Q: The target is a bacterial DUF3786 domain-containing protein: MLGACDVPLTGALITFRELPSGEFYYEPFLKRAQVPLVKTFGLNYELFHAAGEKLGGKGAAMGDVSMSFWPFPKIPVTLLLWREDEEFPPDGNILFDASIKDILPVEDIAFLAGTVVYKLMAFSGV

The starting binder is a nanobody, numbered sequentially along its chain: QVQLQESGGGLVQPGGSLRLSCSASGSDSDFNVMGWYRQALGKQRELVANITIAGSTKYIDSVKGRFTISRDNAKNMVYLQMNSLKPEDTAVYFCNAKLRHFWKPGSYDSYWGQGTQVTVSS

In silico complex, binder last:
């Protein structure tokens, strides 16, 4: 981080692809963060919540299950999961406060998201 | 305005193959789930296969091992490779795309194509 501590949170959540230049780093972001999130936790929400609490995350009211994390004090990262059913496979999303585009370049945002997910995996024992 | 356009339907002999394609346009966001449904004459529309951005899939049992769904996230395209086709696969096939609402669990916008006819007949 990244010396932009004074950028205020907007309260508006965006996806990675909505970031400036997000299209160019989208595939690395999916492979590094969104795919492992769903593969690890998509069918085990108790594990997601338990690992998230160990990492200092807080529950959020999004998707079917969600938690927010603060890898840096002014940079929240929200992970959410969607339950599978007879029709839908398990799914997930990663959301950022729109202020992040004024704090980090898009490459670093992809790396940050991956770091949060891999730390979660480490706390879950997988 | 979201629009879905199917292509690749047609008449094929039993044991043959077809590849359906669907392009989605008119949305700035990725569709969380894309998939194929089918409706045979006199029957209810049924799921064939769904695929998520992360590549997770769901198939109905009658097509497992014969049909493969795939997607190109950058192009908002979804494909259905249909092999070993049977007369029972005859139906109108509809492309479907869903945008989930993050703040309201279980809520999504759903968009449908106009359908493409697949006919498997000797």
């Amino acid at each position: 981080m990244l010396g932009a501590c004074d950028v205020p949170l907007t309260g508006a959540l965006i996806t990675f692809r909505e970031l400036p230049s997000g299209e160019f780093y989208y595939e690395p972001f999916l492979k590094r963060a969104q795919v492992p999130l769903v593969k690890t936790f998509g069918l085990n929400y108790e594990l997601f919540h338990a690992a998230g609490e160990k990492l200092g995350g807080k529950g959020a009211a999004m998707g079917d299950v969600s938690m927010s994390f603060w890898p840096f004090p002014k940079i929240p990262v929200t992970l959410l999961l969607w339950r599978e059913d007879e029709e839908f496979p398990p799914d997930g999303n990663i959301l950022f406060d729109a202020s992040i585009k004024d704090i980090l370049p898009v490459e670093d945002i992809a790396f940050l998201a991956g770091t949060v997910v891999y730390k979660l995996m480490a706390f879950s024992g997988v | 305005q979201v629009q879905l356009q199917e292509s690749g339907g047609g008449l094929v002999q039993p044991g043959g193959s077809l590849r359906l394609s669907c392009s989605a346009s008119g949305s700035d966001s990725d569709f969380n789930v894309m998939g194929w449904y089918r409706q045979a004459l006199g029957k209810q529309r049924e799921l064939v296969a769904n695929i998520t951005i992360a590549g997770s899939t769901k198939y109905i049992d009658s097509v497992k091992g014969r049909f493969t769904i795939s997607r190109d996230n950058a192009k908002n395209m979804v494909y259905l490779q249909m092999n070993s086709l049977k007369p029972e696969d005859t139906a109108v096939y509809f492309c479907n795309a869903k945008l989930r609402h993050f703040w309201k669990p279980g809520s999504y916008d759903s968009y449908w194509g106009q359908g493409t006819q697949v006919t498997v007949s000797s």

A: Every structure and outcome here is a computed prediction, not a laboratory measurement.

Q: Would isoleucine 53 to lysine in CDR2, with arginine 100 to phenylalanine in CDR3, strengthen the binder's grip?

A: No, predicted binding stays roughly where it is. Lys53 leaves the target's Leu30 and only grazes its surroundings. Phe100 keeps contact with target Trp82 and trades a salt bridge to Asp91 for packing against Phe88. Gains and losses may cancel, and the starting design remains the incumbent.

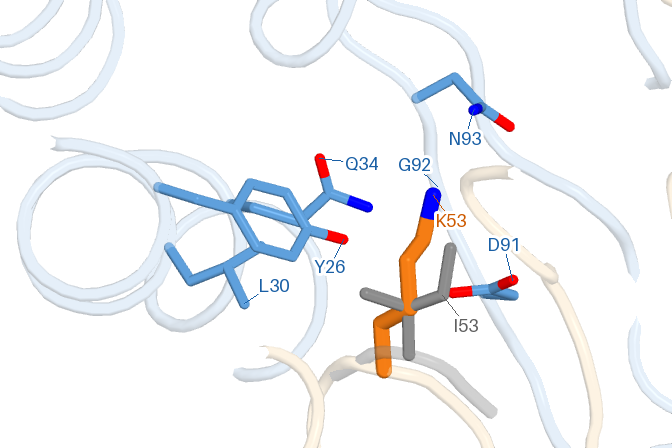
Isoleucine 53 to lysine near target Leu30 and Gln34, with the old side chain gray, the new one orange and target residues blue. Each close-up shows one of several predicted models, with close polar atoms joined by dashes; the discussion ignores those that don't recur across predictions.

Q: Is aspartate 30 to asparagine in CDR1, with phenylalanine 102 to tryptophan and proline 105 to leucine in CDR3, harmful or helpful?

A: Harmful, the prediction suggests. Asn30 still hydrogen-bonds to target Arg17 and Tyr26 but lacks the charge for a salt bridge to Arg17. Trp102 loses the backbone hydrogen bond to target Gly63 and takes over Leu13 and Met62 from the binder's Trp103. Leu105 rests on Gly63 as proline does. No single change can be blamed.

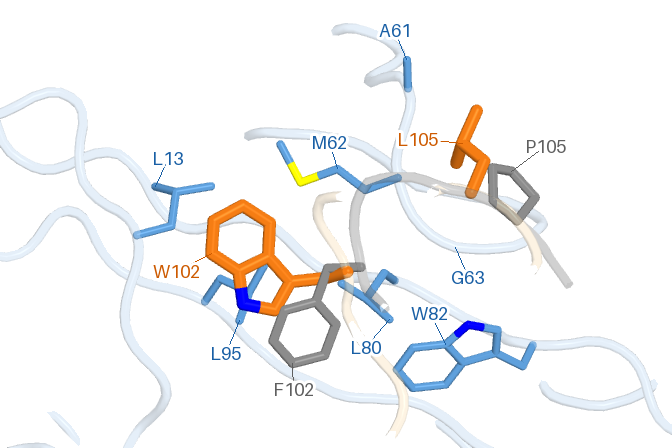
Phenylalanine 102 to tryptophan and proline 105 to leucine, with target Leu13, Met62, Gly63 and Leu95.

Q: Would aspartate 30 to proline, with threonine 57 to glutamate in CDR2, make the binder better?

A: Probably not; it looks far worse in the prediction. Pro30 lies against target Arg17 and Tyr26 but forms neither aspartate's salt bridge nor its hydrogen bond. Position 57 only skims target Pro89 either way, so the lost polar contacts are the likelier cause.

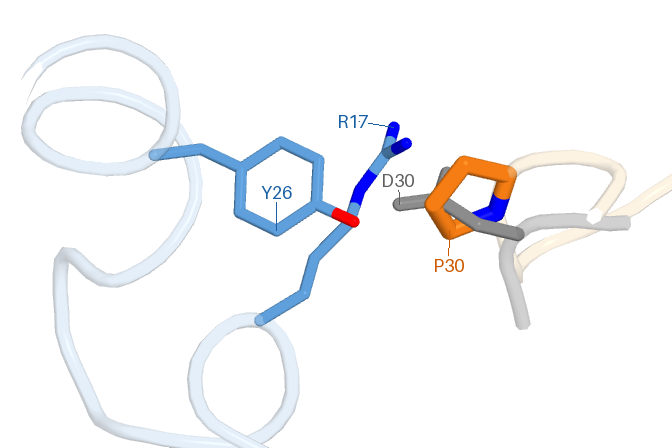
Aspartate 30 to proline, with target Arg17 and Tyr26.

Q: Does phenylalanine 102 to leucine, with tryptophan 103 to tyrosine in CDR3, do anything to binding?

A: Yes, it strengthens predicted binding, and this variant becomes the incumbent. Leu102 keeps target Leu95 and the backbone bond to Gly63 and picks up Met62, but gives up Thr15, Leu80, Trp82 and Asn93. Tyr103 holds target Met62 and releases Leu13. These sparser contacts do not explain the gain.

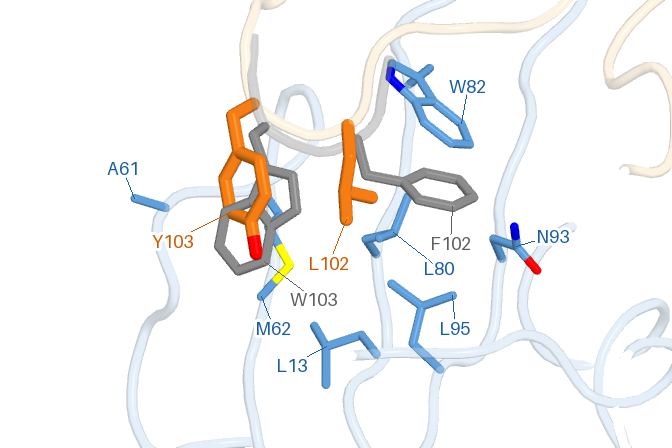
Phenylalanine 102 to leucine and tryptophan 103 to tyrosine, with target Leu13, Met62, Leu80 and Leu95.

Q: Is serine 29 to tyrosine in CDR1, with serine 56 to methionine and lysine 58 to asparagine in CDR2, predicted to improve on the incumbent?

A: No, it is a predicted step backward. Lys58 forms a salt bridge with target Glu84 and a hydrogen bond to the Asp85 backbone. The shorter, neutral Asn58 makes neither, plausibly a poor match for this acidic loop. Met56 reaches target Lys39 but loses serine's hydrogen bond to the Pro90 backbone, while Tyr29 only brushes Arg17.

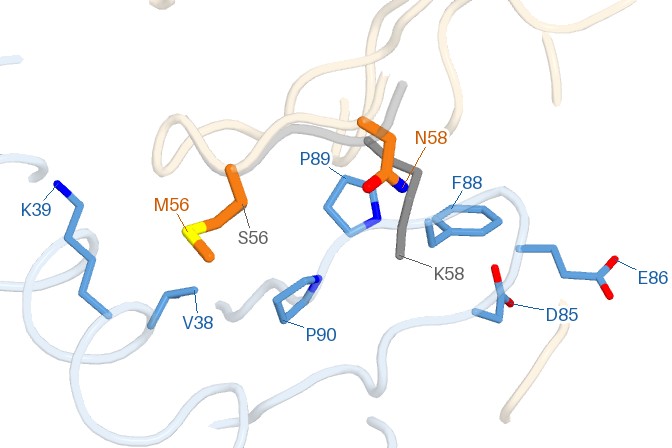
Lysine 58 to asparagine and serine 56 to methionine, with target Lys39, Asp85, Pro89 and Pro90.

Q: Should arginine 100 to leucine, with glycine 106 to tyrosine in CDR3, be considered a gain-of-binding variant?

A: No, the predicted loss is large. Leu100 stays on target Trp82 but drops the Asp91 salt bridge without gaining phenylalanine's contact with Phe88. Tyr106 adds packing on target Asp64 and a hydrogen bond to Arg83, yet replacing a flexible glycine may strain the binder's loop.

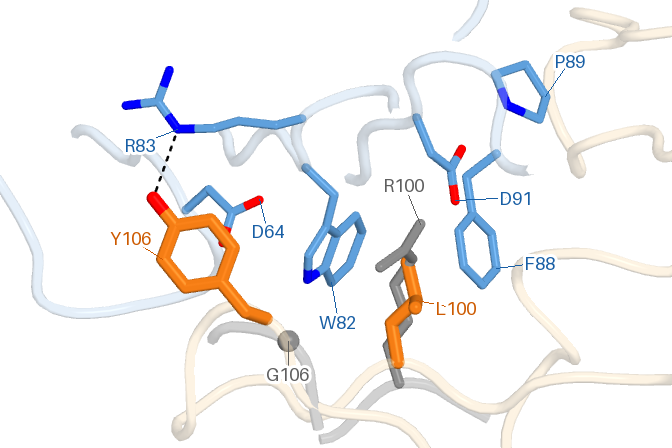
Arginine 100 to leucine and glycine 106 to tyrosine, with target Asp64, Trp82, Arg83 and Asp91.

Q: Would threonine 52 to tyrosine in CDR2, with arginine 100 to tryptophan, tighten the grip?

A: No, it greatly weakens the predicted grip. The binder no longer settles into a reliable position, so there are no new contacts to read. Both original residues touch target Asp91, and two bulky replacements might crowd that area.

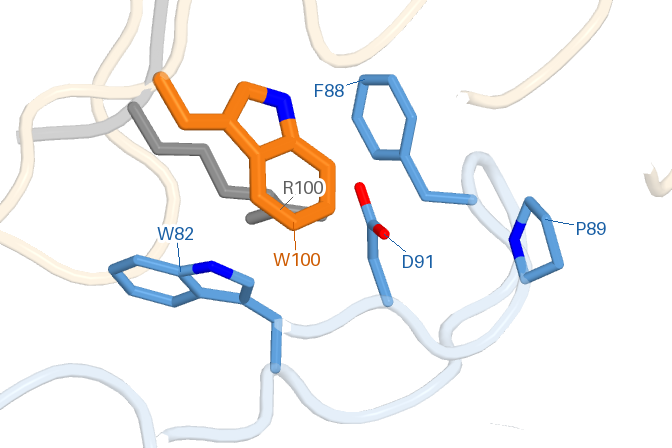
Arginine 100 to tryptophan, with target Trp82, Phe88 and Asp91.

Q: Is threonine 52 to tyrosine, with proline 105 to glutamate, harmful or helpful?

A: Very harmful, as modelled. Tyr52 keeps target Pro89 but loses Asp91, and Glu105 finds no lasting partner. The binder shifts, detaching its framework residues Tyr37 and Leu47 from target Glu87. Both Tyr52 variants fare badly, suggesting limited room there, though neither isolates that change.

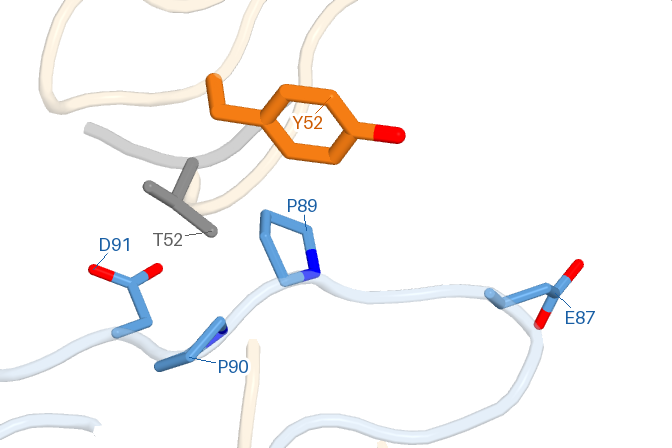
Threonine 52 to tyrosine, with target Glu87, Pro89 and Asp91.

Q: Would lysine 58 to arginine, with lysine 98 to leucine and leucine 102 to phenylalanine in CDR3, make the binder better?

A: Probably not; the prediction is much worse. Arg58 preserves the salt bridge to target Glu84 but packs against less of that loop. Leu98 still touches target Phe88, and Phe102 recovers most of its original contacts. Elsewhere, binder Arg100 loses its bridge to target Asp91. Removing a positive charge at 98, near the acidic loop, may contribute.

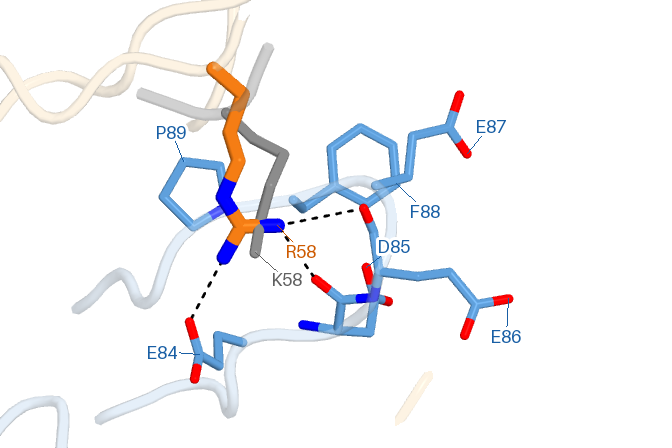
Lysine 58 to arginine, with the target loop from Glu84 to Pro89.

Q: Does asparagine 50 to arginine in CDR2, with serine 56 to arginine, affect binding?

A: Yes, it weakens predicted binding. Arg50 trades a hydrogen bond to the target's Glu87 backbone for packing on Pro89, and Arg56 loses the bond to Pro90. Binder Tyr37 and Leu47 also let go of target Glu87. Neither arginine forms a salt bridge, so positive charge apparently needs the right placement, even beside an acidic loop.

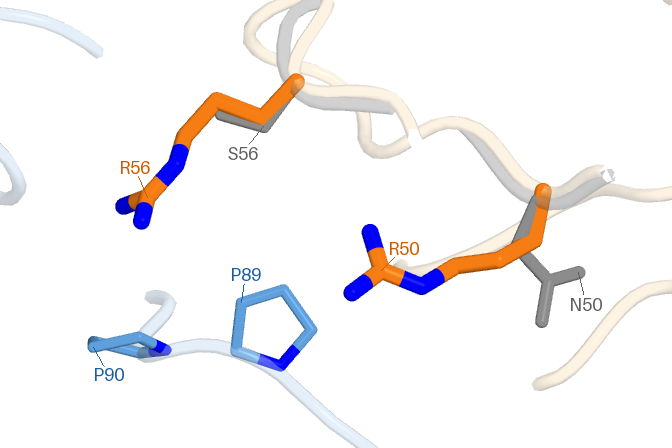
Serine 56 to arginine and asparagine 50 to arginine, with the old binder overlaid on the new pose near target Pro89 and Pro90.

Q: Is arginine 100 to tyrosine, with tyrosine 103 to asparagine and proline 105 to leucine, expected to beat the incumbent?

A: No, it is a large predicted step backward. Tyr100 packs against target Trp82, Phe88 and Asp91 without a salt bridge, and Leu105 meets Asp64. The small, polar Asn103 scarcely reaches target Met62, which may cost useful hydrophobic packing. The backbone of binder Asn73 and Ala74 also loses its hydrogen bonds to target Arg17.

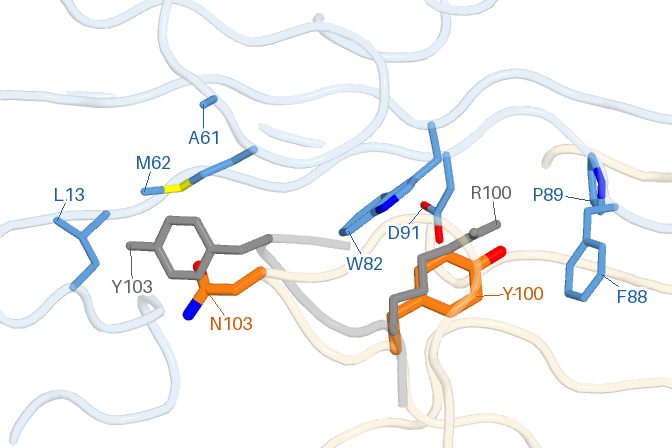
Arginine 100 to tyrosine and tyrosine 103 to asparagine, with target Met62, Trp82, Phe88 and Asp91.

Q: Should valine 33 to phenylalanine in CDR1, with lysine 98 to arginine, count as a gain-of-binding variant?

A: No, it loses a great deal of predicted binding. Locally it looks attractive: Phe33 packs against target Phe88 and Asp91, and Arg98 adds a salt bridge to Glu87. But binder Asp30 and Ala74 lose hydrogen bonds to target Tyr26 and Arg17, respectively. The added bulk may disturb the fit farther away.

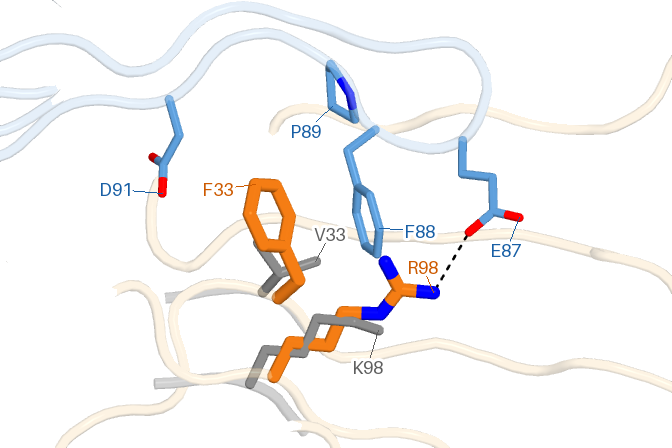
Lysine 98 to arginine and valine 33 to phenylalanine, with target Glu87, Phe88 and Asp91.

Q: Would arginine 100 to aspartate, leucine 102 to asparagine and glycine 106 to asparagine strengthen the grip?

A: No, the predicted grip is far weaker. Asp100 hardly touches target Trp82 and puts a negative charge where arginine pairs with Asp91. Asn102 loses target Met62, Leu95 and the Gly63 backbone bond, and Asn106 holds nothing steadily. Small polar side chains seem ill suited to this largely hydrophobic patch.

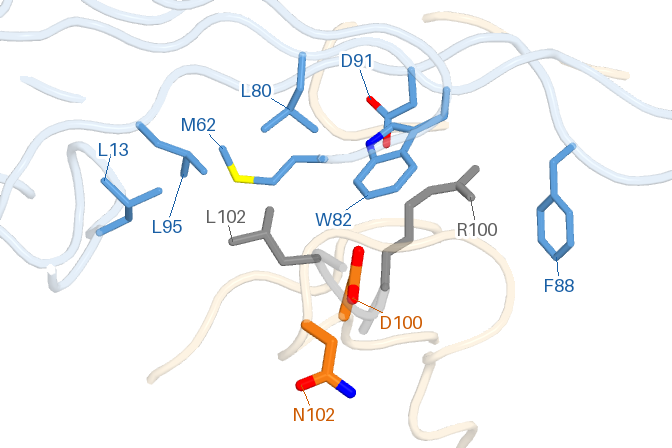
Leucine 102 to asparagine and arginine 100 to aspartate, with target Met62, Trp82, Asp91 and Leu95.

Q: Is threonine 52 to valine, with arginine 100 to phenylalanine and leucine 102 to tryptophan, harmful or helpful?

A: Helpful, by the prediction, and this becomes the incumbent. Val52, similar in size to threonine, keeps target Pro89 and Asp91. Phe100 gives up the salt bridge and packs against target Trp82 and Phe88. Trp102 spreads across target Leu13, Thr15, Leu80 and Leu95, this time retaining the Gly63 backbone bond. Broader hydrophobic packing may explain the gain, but Phe100 and Trp102 each appear in an earlier variant that does not improve, so context seems to matter.

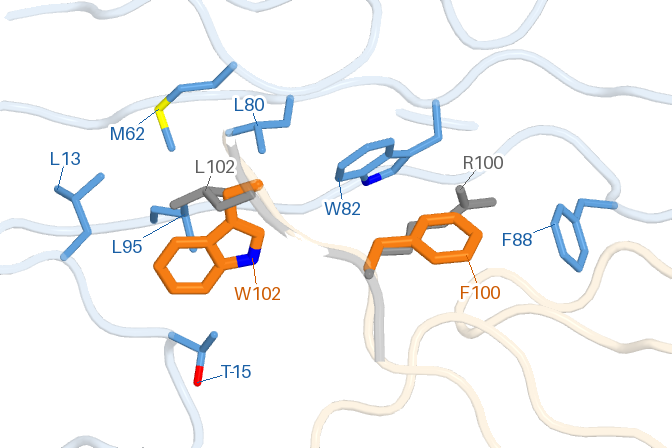
Leucine 102 to tryptophan and arginine 100 to phenylalanine, with target Leu13, Leu80, Trp82, Phe88 and Leu95.

Q: Would aspartate 30 to threonine, with histidine 101 to isoleucine in CDR3, make the binder better?

A: Probably not; it is predicted to be far worse. Thr30 hydrogen-bonds to target Arg17 and Tyr26 but cannot form the salt bridge. Position 101 only grazes target Trp82 either way, and binder Tyr103 loses target Met62. Every variant replacing Asp30 falls behind, hinting that its charge matters, although each carries other changes.

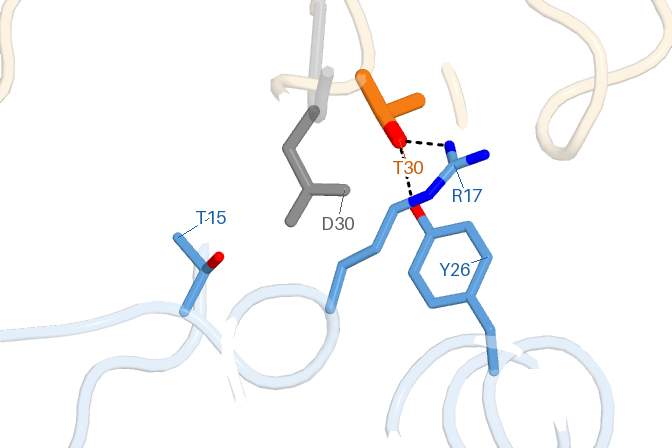
Aspartate 30 to threonine, with target Arg17 and Tyr26.

Q: Does isoleucine 53 to lysine, with serine 56 to isoleucine, do anything to binding?

A: Yes, it strengthens predicted binding, and both changes carry forward. Lys53 exchanges target Leu30 for packing against Gln34. Ile56 covers target Pro90 as well as Pro89, and its branched hydrocarbon plausibly suits those rings better than serine. The backbone of binder Ser29 also gains a hydrogen bond to target Arg17. The credit cannot be divided between the changes.

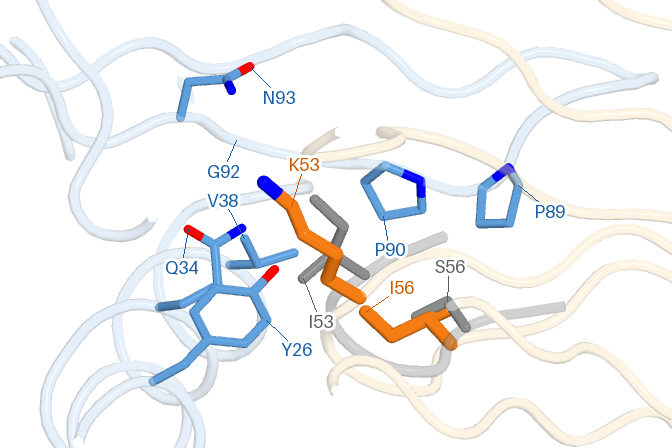
Isoleucine 53 to lysine and serine 56 to isoleucine, with target Gln34, Pro89 and Pro90.

Q: Which design is best overall?

A: That last variant, predicted to bind far better than the start, with a confidently modelled interface. It carries Val52, Lys53, Ile56, Phe100, Trp102 and Tyr103: QVQLQESGGGLVQPGGSLRLSCSASGSDSDFNVMGWYRQALGKQRELVANIVKAGITKYIDSVKGRFTISRDNAKNMVYLQMNSLKPEDTAVYFCNAKLFHWYKPGSYDSYWGQGTQVTVSS

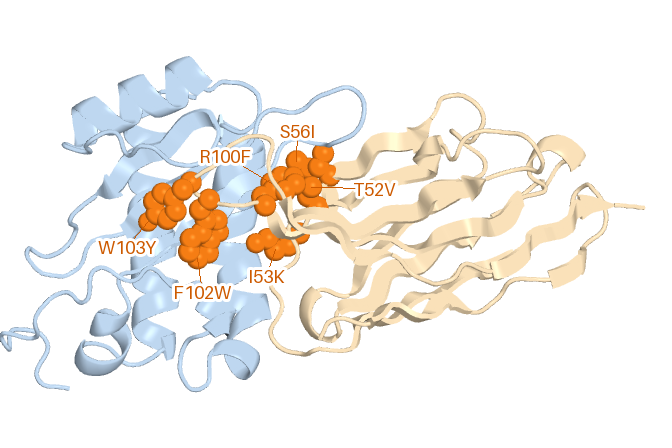
The final complex, with the target pale blue, the binder pale orange and the changed side chains as orange spheres.

Q: What does this target want from a binder?

A: The predictions favor hydrophobic and aromatic side chains in CDR3: Phe100 against target Trp82 and Phe88, Trp102 across Leu13, Leu80 and Leu95 with its backbone bonded to Gly63, and Tyr103 on Met62.

Along the target's acidic loop, they favor binder Lys58 paired with Glu84, Tyr37 and Asn50 hydrogen-bonded to Glu87, and Lys98 against Phe88. Compact Val52 and branched Ile56 suit the target prolines that follow. They also favor keeping binder Asp30 near target Arg17 and Tyr26, though in the final design it shows only the Tyr26 hydrogen bond, while the backbone of binder residues 29, 73 and 74 holds Arg17.

They disfavor variants with bulky rings at binder positions 33 or 52, arginines at 50 and 56, small polar residues at 100, 102 or 103, or replacements of Pro105 or Gly106. Since every variant combines changes, these preferences for individual positions remain inferences.